# A minibinder meets the phosphocarrier protein HPr

Our starting design was a helical minibinder of 74 residues, modelled against the helices and neighboring loops of HPr, a phosphocarrier protein from Burkholderiaceae.

Target: MLEEQVYVGGRFGLNGYRSALVATTASRFVSDITCTSHGKAVNAKDVMSVMTLCAPSGTVIRITAIGPDEAQAARALVSVLSADDTV

Starting design: SKYRELIELFGGKNGPPALFVYQIAERYGITDEDELLDYLLEYAEEGGFSESQIATLKNDDFVSRVFDAYRENQ

This is the structural model for those sequences.
């Protein structure tokens, strides 16, 4: 099990497209991945669940990854959640 | 996971929209493509999709291809 904390990057926070990007990234891995914000924990592989976090820019999200590729999964989620806005 | 194969099939910038379409169909048990389109447009407008990404969702060919993949996994 790996736990990491990350600040949501960019100017628009965790909008619907970025939530889809998070879920797409998470879905590459075998590990179970959970994102937690303000006590709400969601499956990082489910776009609509991630959207329900409604995390503004600068929000702290806790990433929990459990599985054979947990290190790679956690690193990828940190990267995608902390990234600045993309095109 | 089953989403991994879907994401690889569409690849690149189309991965997130494809997963979005697929999971809406799955969540609501969609059996009709027109019903799927109604849900998609509602969620995409709220979700900060770009005009170009919304145009991809309005493209019948893209949505049909994802919906075909969903139906093949049922």
């Amino acid at each position: 099990m790996l736990e990491e904390q990350v600040y949501v990057g960019g100017r628009f926070g965790l909008n619907g497209y970025r939530s889809a990007l998070v879920a797409t990234t998470a879905s590459r891995f075998v590990s179970d991945i959970t994102c937690t914000s303000h006590g709400k924990a969601v499956n990082a592989k489910d776009v609509m669940s991630v959207m329900t976090l409604c995390a503004p820019s600068g929000t702290v999200i806790r990433i929990t990854a459990i599985g054979p590729d947990e290190a790679q999964a956690a690193r990828a989620l940190v990267s995608v959640l902390s990234a600045d806005d993309t095109v | 996971s089953k989403y991994r194969e879907l994401i690889e099939l569409f690849g690149g910038k189309n991965g997130p929209p494809a997963l979005f379409v697929y999971q809406i169909a799955e969540r609501y048990g969609i059996t009709d493509e027109d019903e799927l389109l109604d849900y998609l447009l509602e969620y995409a407008e709220e979700g900060g999709f770009s005009e170009s990404q919304i145009a991809t969702l309005k493209n019948d060919d893209f949505v049909s291809r994802v919906f075909d993949a969903y139906r093949e996994n049922q």

The binder's second helix lay across the site, with P16 against target Y17, A20, L21 and T24, and L19 against target A23, T24 and V47. Binder Q23 and G47 hydrogen-bonded to the target's backbone, while binder I24, R27 and Y43 gathered around target M48.

Every structure and effect here is a model's prediction, untested by experiment. Each variant was built on, and compared with, the best design so far, which we'll call the reference. Mutations always refer to the binder.

## L19Y + R27W + G47H

Our calculations indicated that L19Y + R27W + G47H strongly disfavored complex formation. No reliable pose emerged. Binder L19 had faced target A23, T24 and V47, R27 had touched target M48, and G47 had bonded to the backbone of target G16 and Y17. Bulky rings could have crowded any of these spots.

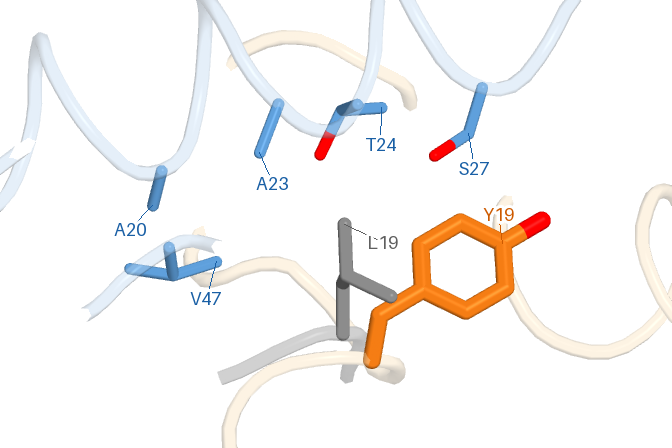
L19Y is overlaid on the earlier pose, with the old side chain gray, the new one orange, and target A20, A23, T24, S27 and V47 blue. Only one of the repeated predictions is pictured each time, with dashes for its possible hydrogen bonds; a bond that most other predictions lack is treated as absent in the text.

## P17L

For the P17L variant, predicted affinity rose sharply. The proline, in helix 2, had made no lasting target contact, whereas leucine reached target Y17. Binder K13 also gained a backbone hydrogen bond to that tyrosine, and binder F20 met target V47. Leucine plausibly offered the ring a nonpolar partner while steadying the helix. This became the reference.

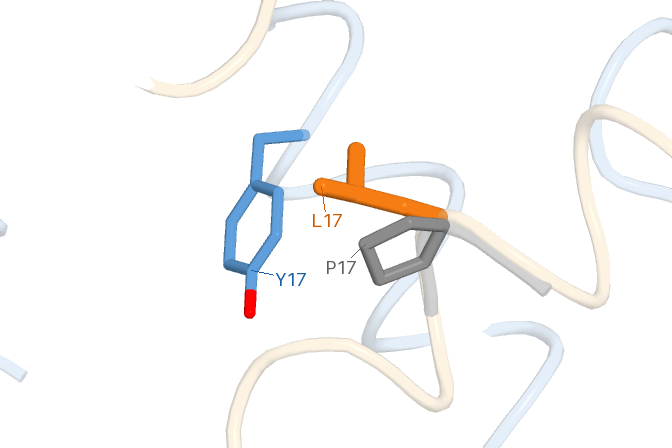
P17L is shown beside target Y17.

## R4M + L19F + R27K

Against the target, R4M + L19F + R27K was predicted to perform worse than the reference. M4 leaned on target R28, which arginine had only grazed, K27 kept contact with target M48, and F19 added target S27. But binder P16 lost target T24, perhaps nudged away by the larger ring.

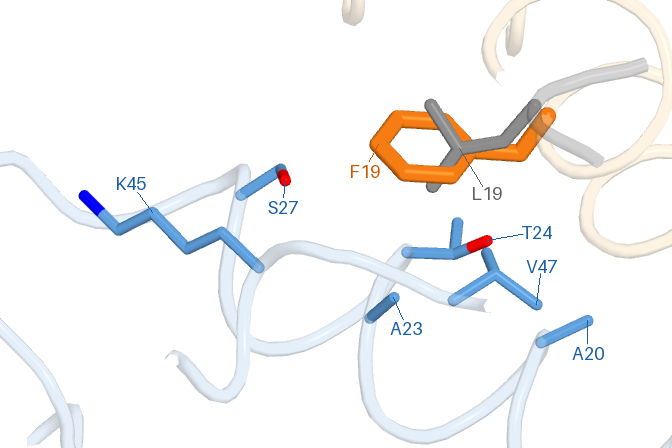
L19F is shown with target A20, A23, T24, S27, K45 and V47.

## K13Y + F20W + F49H

In our calculations, K13Y + F20W + F49H weighed heavily against complex formation. Binder K13 and F49 had both engaged target Y17, and F20 had covered target V47 and M48. The variant could not be placed confidently, so we cannot say which change mattered.

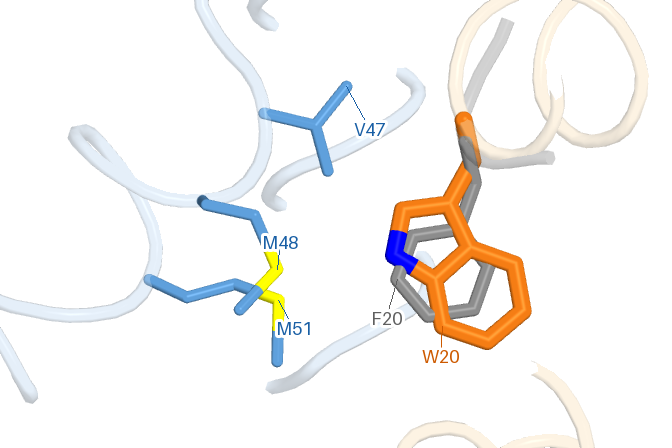
F20W is shown with target V47, M48 and M51.

## I24A

For the I24A variant, computed affinity fell. Isoleucine in helix 2 had rested against target M48, which alanine scarcely reached. Binder Y28 picked up contact with that methionine, but apparently could not replace the lost hydrophobic packing.

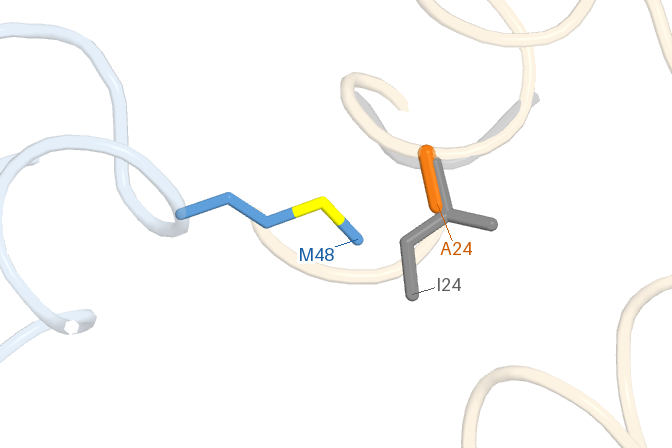
I24A is shown beside target M48.

## L36A

The L36A variant was predicted to perform far worse than the reference. L36, in helix 3, had no steady hold on the target, yet shortening it left no trustworthy pose. The contacts don't explain this, though the leucine may have supported the binder's own fold.

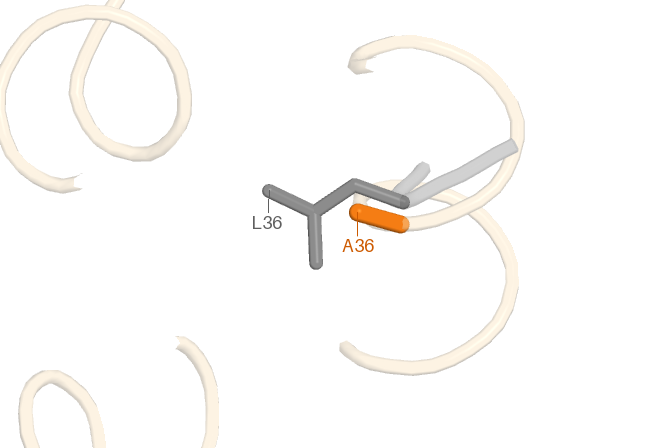
L36A is overlaid on the earlier pose, with no target residue close enough to draw.

## I7F

Our calculations indicated that I7F was roughly neutral toward complex formation. In helix 1, phenylalanine kept isoleucine's contact with target T24 and added target S27. There seemed to be room for a ring, but little reward, and the reference stayed.

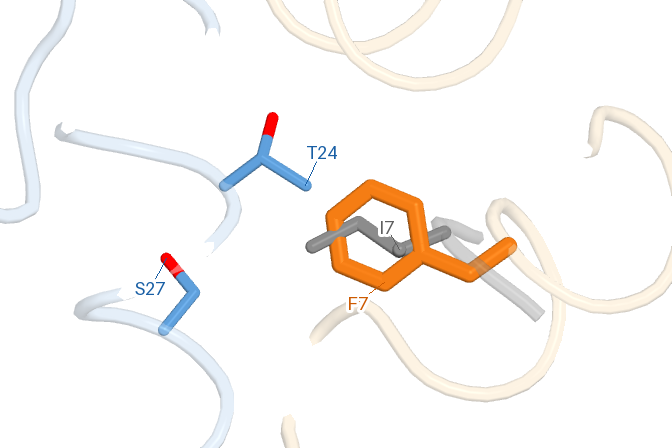
I7F is shown with target T24 and S27.

## Q23R

For the Q23R variant, predicted affinity dropped steeply. From helix 2, glutamine had hydrogen-bonded to the backbone of target K45 and V47 while touching target D46. With arginine, the pose became uncertain. An amide both donates and accepts hydrogen bonds, so the longer, donor-only arginine side chain probably could not reproduce that fit.

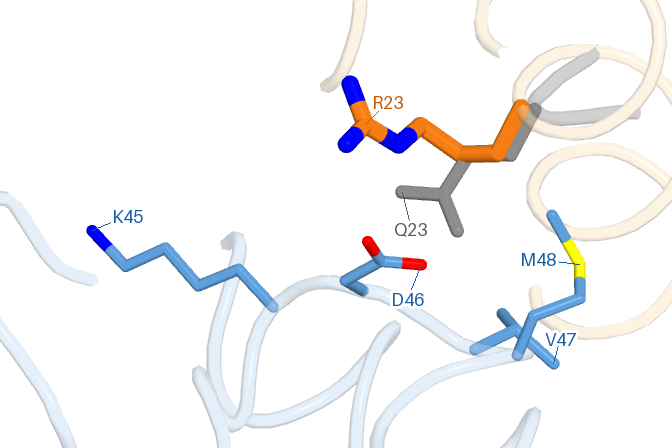
Q23R is overlaid on the earlier pose beside target K45, D46, V47 and M48.

## Y3S + Y43F + Q53Y

Against the target, Y3S + Y43F + Q53Y performed far worse than the reference in the model. The original residues had touched target S27, M48 and Y17, respectively. One ring was removed, another lost its hydroxyl, and a third was added, but no dependable complex emerged and their effects cannot be separated.

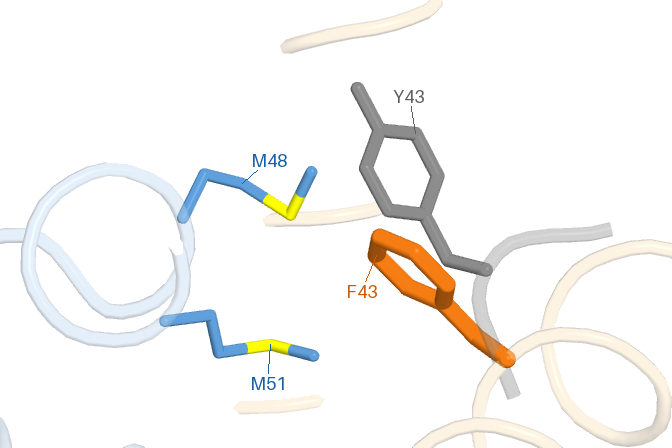
Y43F is shown with target M48 and M51.

## L9G

By our calculations, L9G made little difference to complex formation. Neither residue at this helix 1 position held a persistent target contact, which may explain the tolerance, although glycine usually destabilizes helices. The mutation was not carried forward.

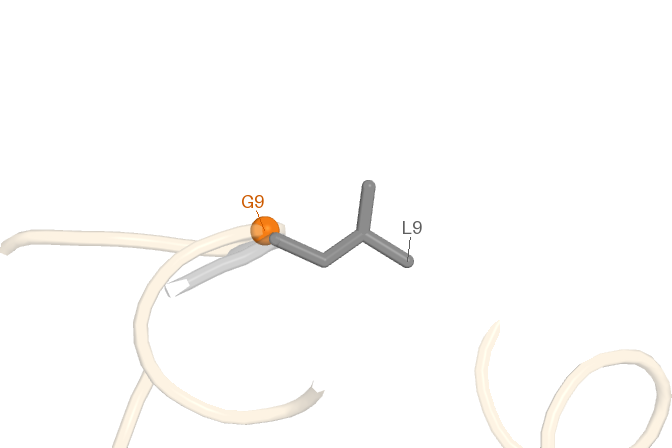
L9G is shown with no target residue in drawing range.

## F20I + Q23R + F49N

For F20I + Q23R + F49N, modelled affinity fell far below the reference. The binder found no convincing placement. Its F20 ring had lain against target V47 and M48, and its F49 ring against target G16 and Y17. Q23R had been very costly alone, so we learned little about those rings.

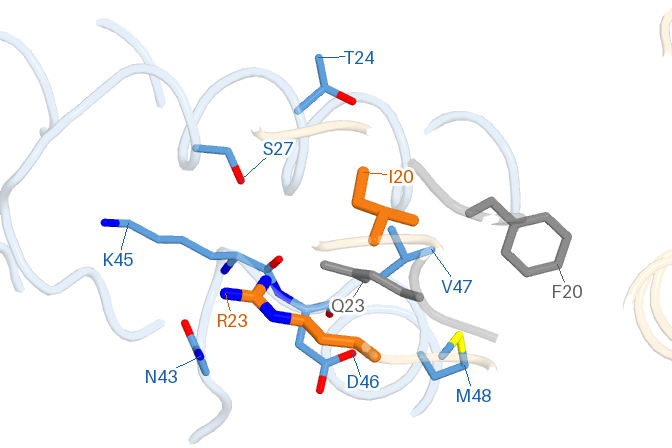
F20I and Q23R are overlaid on the earlier pose, near target residues including K45, D46, V47 and M48.

## I7F + F20L + L37K

The I7F + F20L + L37K variant was predicted to perform better than the reference. F7 stayed on target T24, L20 kept target V47 but gave up target M48, and position 37 still made no steady contact. Binder Y43 gained target M51, while binder P16 lost target T24. The smaller L20 may have let Y43 settle in, but no variant isolated that. All three mutations joined P17L in the new reference.

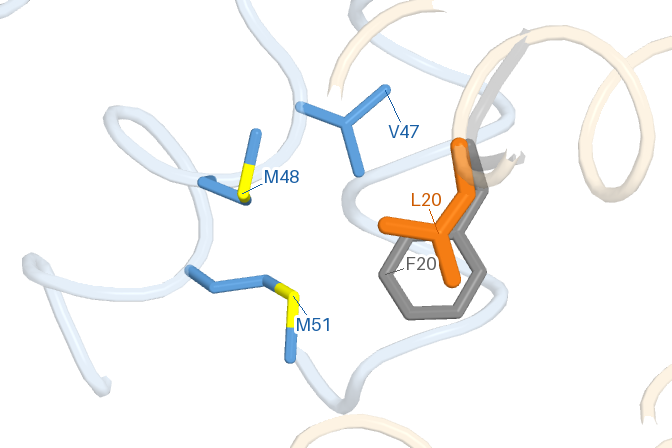
F20L is shown with target V47, M48 and M51.

## K13E + Y43L + E72A

Our calculations indicated that K13E + Y43L + E72A strongly disfavored complex formation. E13 preserved the backbone hydrogen bond to target Y17, and position 72 remained off the interface. In helix 3, Y43 had spanned target M48 and M51, but leucine merely brushed the latter. Binder I24 lost target M48, and binder G47 lost its bond to target G16. Gains elsewhere, including a backbone bond from binder G48 to target Y17, apparently did not compensate.

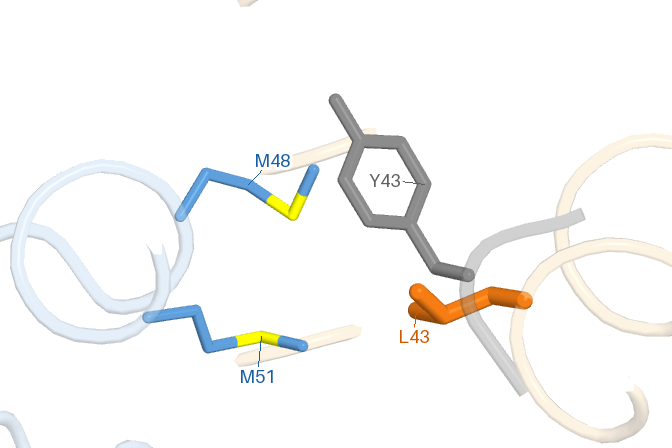
Y43L is shown with target M48 and M51.

## D60S

For the D60S variant, expected affinity fell sharply. D60 sat in helix 5 without a stable target contact, yet serine left the pose unresolved. The interface offers no explanation, though the aspartate might have stabilized its own helix.

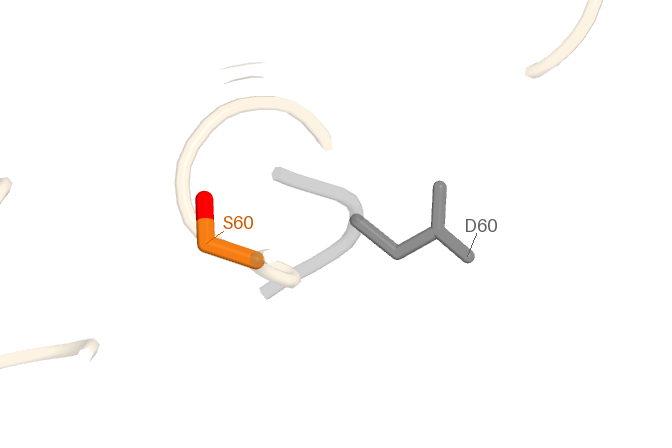
D60S is overlaid on the earlier pose, with no target residue near enough to show.

## R4A + G15T + Y43L

Against the target, R4A + G15T + Y43L was predicted to do worse than the reference. Position 4 made no steady contact, and T15 only skimmed target T24 and R28. Binder F7 gained target S27 and R28, but again L43 hardly reached target M51 and binder I24 lost target M48. That repetition suggests the tyrosine helped organize this patch, although Y43L was never tried alone.

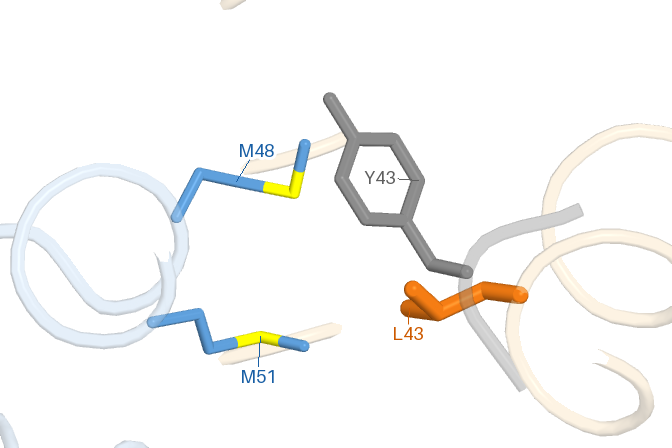
Y43L appears beside target M48 and M51.

## G11D + K13E + I24A

In our calculations, G11D + K13E + I24A made complex formation much less favorable. Loop position 11 stayed off the target, and E13 kept the backbone bond to target Y17. A24 only grazed target M48, which binder Y39 now contacted. Lost packing probably contributed, and the added acidic residues may have unsettled the loop.

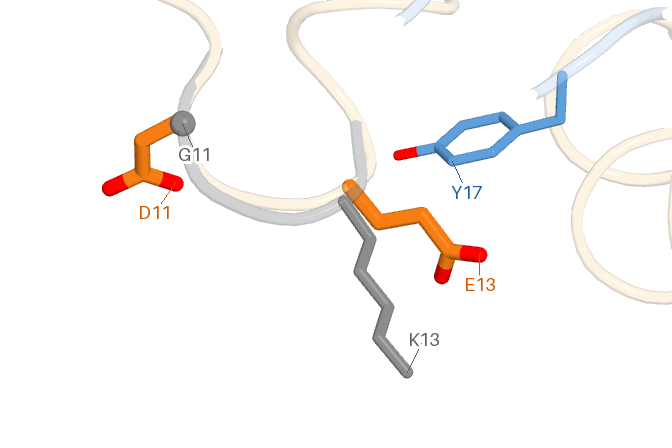
K13E and G11D are shown with target Y17.

## Y43W

For the Y43W variant, predicted affinity dropped far below the reference. Tryptophan touched target M48 and M51 just as tyrosine had, so the contacts don't account for this. The ring's shape or the missing hydroxyl may have mattered.

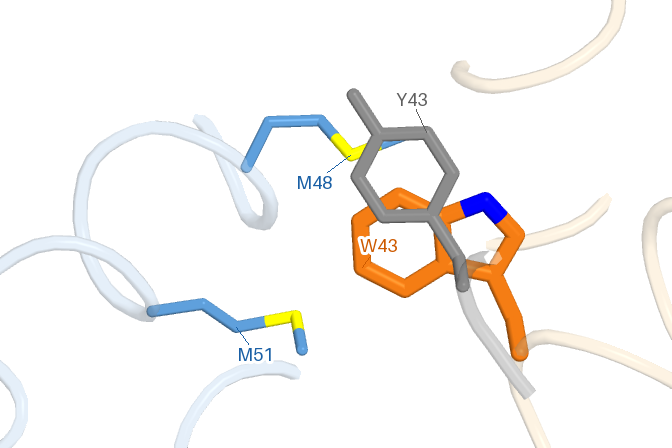
Y43W is shown with target M48 and M51.

## P16Q + L19T + G47H

In the model, P16Q + L19T + G47H performed far worse than the reference. No clear binding arrangement emerged. Binder P16 had covered target Y17, A20 and L21, and L19 the adjoining patch, largely nonpolar surfaces that probably suit polar replacements poorly. Histidine may also have obstructed the close backbone approach of binder G47 to target G16.

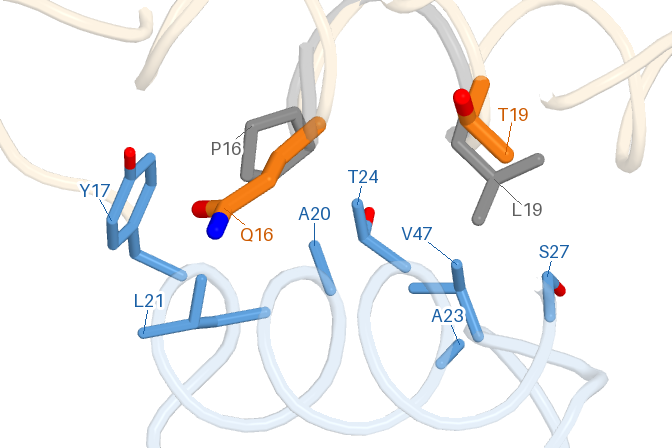
P16Q and L19T are overlaid on the earlier pose, near target residues including Y17, A20, L21, T24 and V47.

## L19K

Our calculations indicated that L19K strongly disfavored complex formation. Leucine had nestled among target A23, T24 and V47, and with lysine no credible pose remained. Burying a charge against these uncharged side chains would likely cost hydration without supplying a partner.

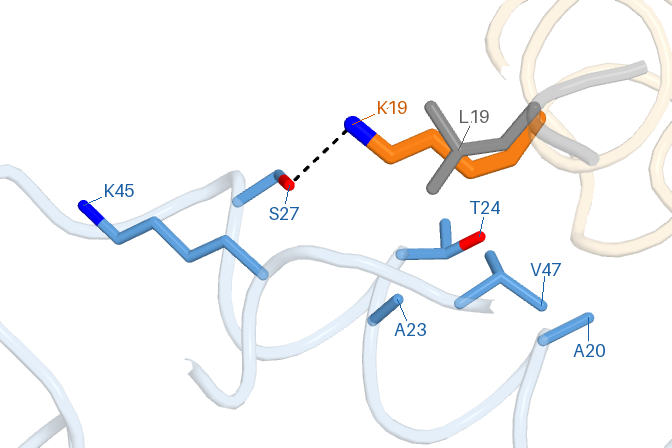
L19K is shown with target A20, A23, T24, S27, K45 and V47.

## I7F + P17L + F20L + L37K, and what HPr asks of a binder

The best design overall carried these four mutations, and its predicted binding was far better than the start's, with a confidently modelled interface.

Final design: SKYRELFELFGGKNGPLALLVYQIAERYGITDEDELKDYLLEYAEEGGFSESQIATLKNDDFVSRVFDAYRENQ

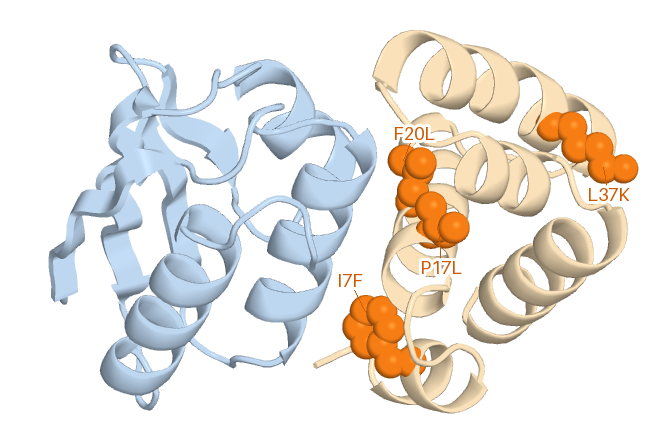
The whole final complex shows the target in pale blue, the binder in pale orange, and side chains that differ from the start as orange spheres.

The predictions favored a largely nonpolar second helix on the binder, with L17 against target Y17, L19 among target A23, T24 and V47, L20 on target V47, and I24 on target M48. Tyrosine was preferred at binder position 43, across target M48 and M51, while position 7 accepted isoleucine or phenylalanine.

The favored design also hydrogen-bonded to the target's backbone through Q23 and G47, and its R27 formed a salt bridge with target D46. It kept P16 and F49 against target Y17, though these, like binder R27 and G47, were only ever changed in combination.

The predictions argued against a charge, and probably a ring, at binder position 19, arginine at 23, alanine at 24, and tryptophan or probably leucine at 43. They also favored keeping binder L36 and D60, so a residue away from the target should not be assumed free to change.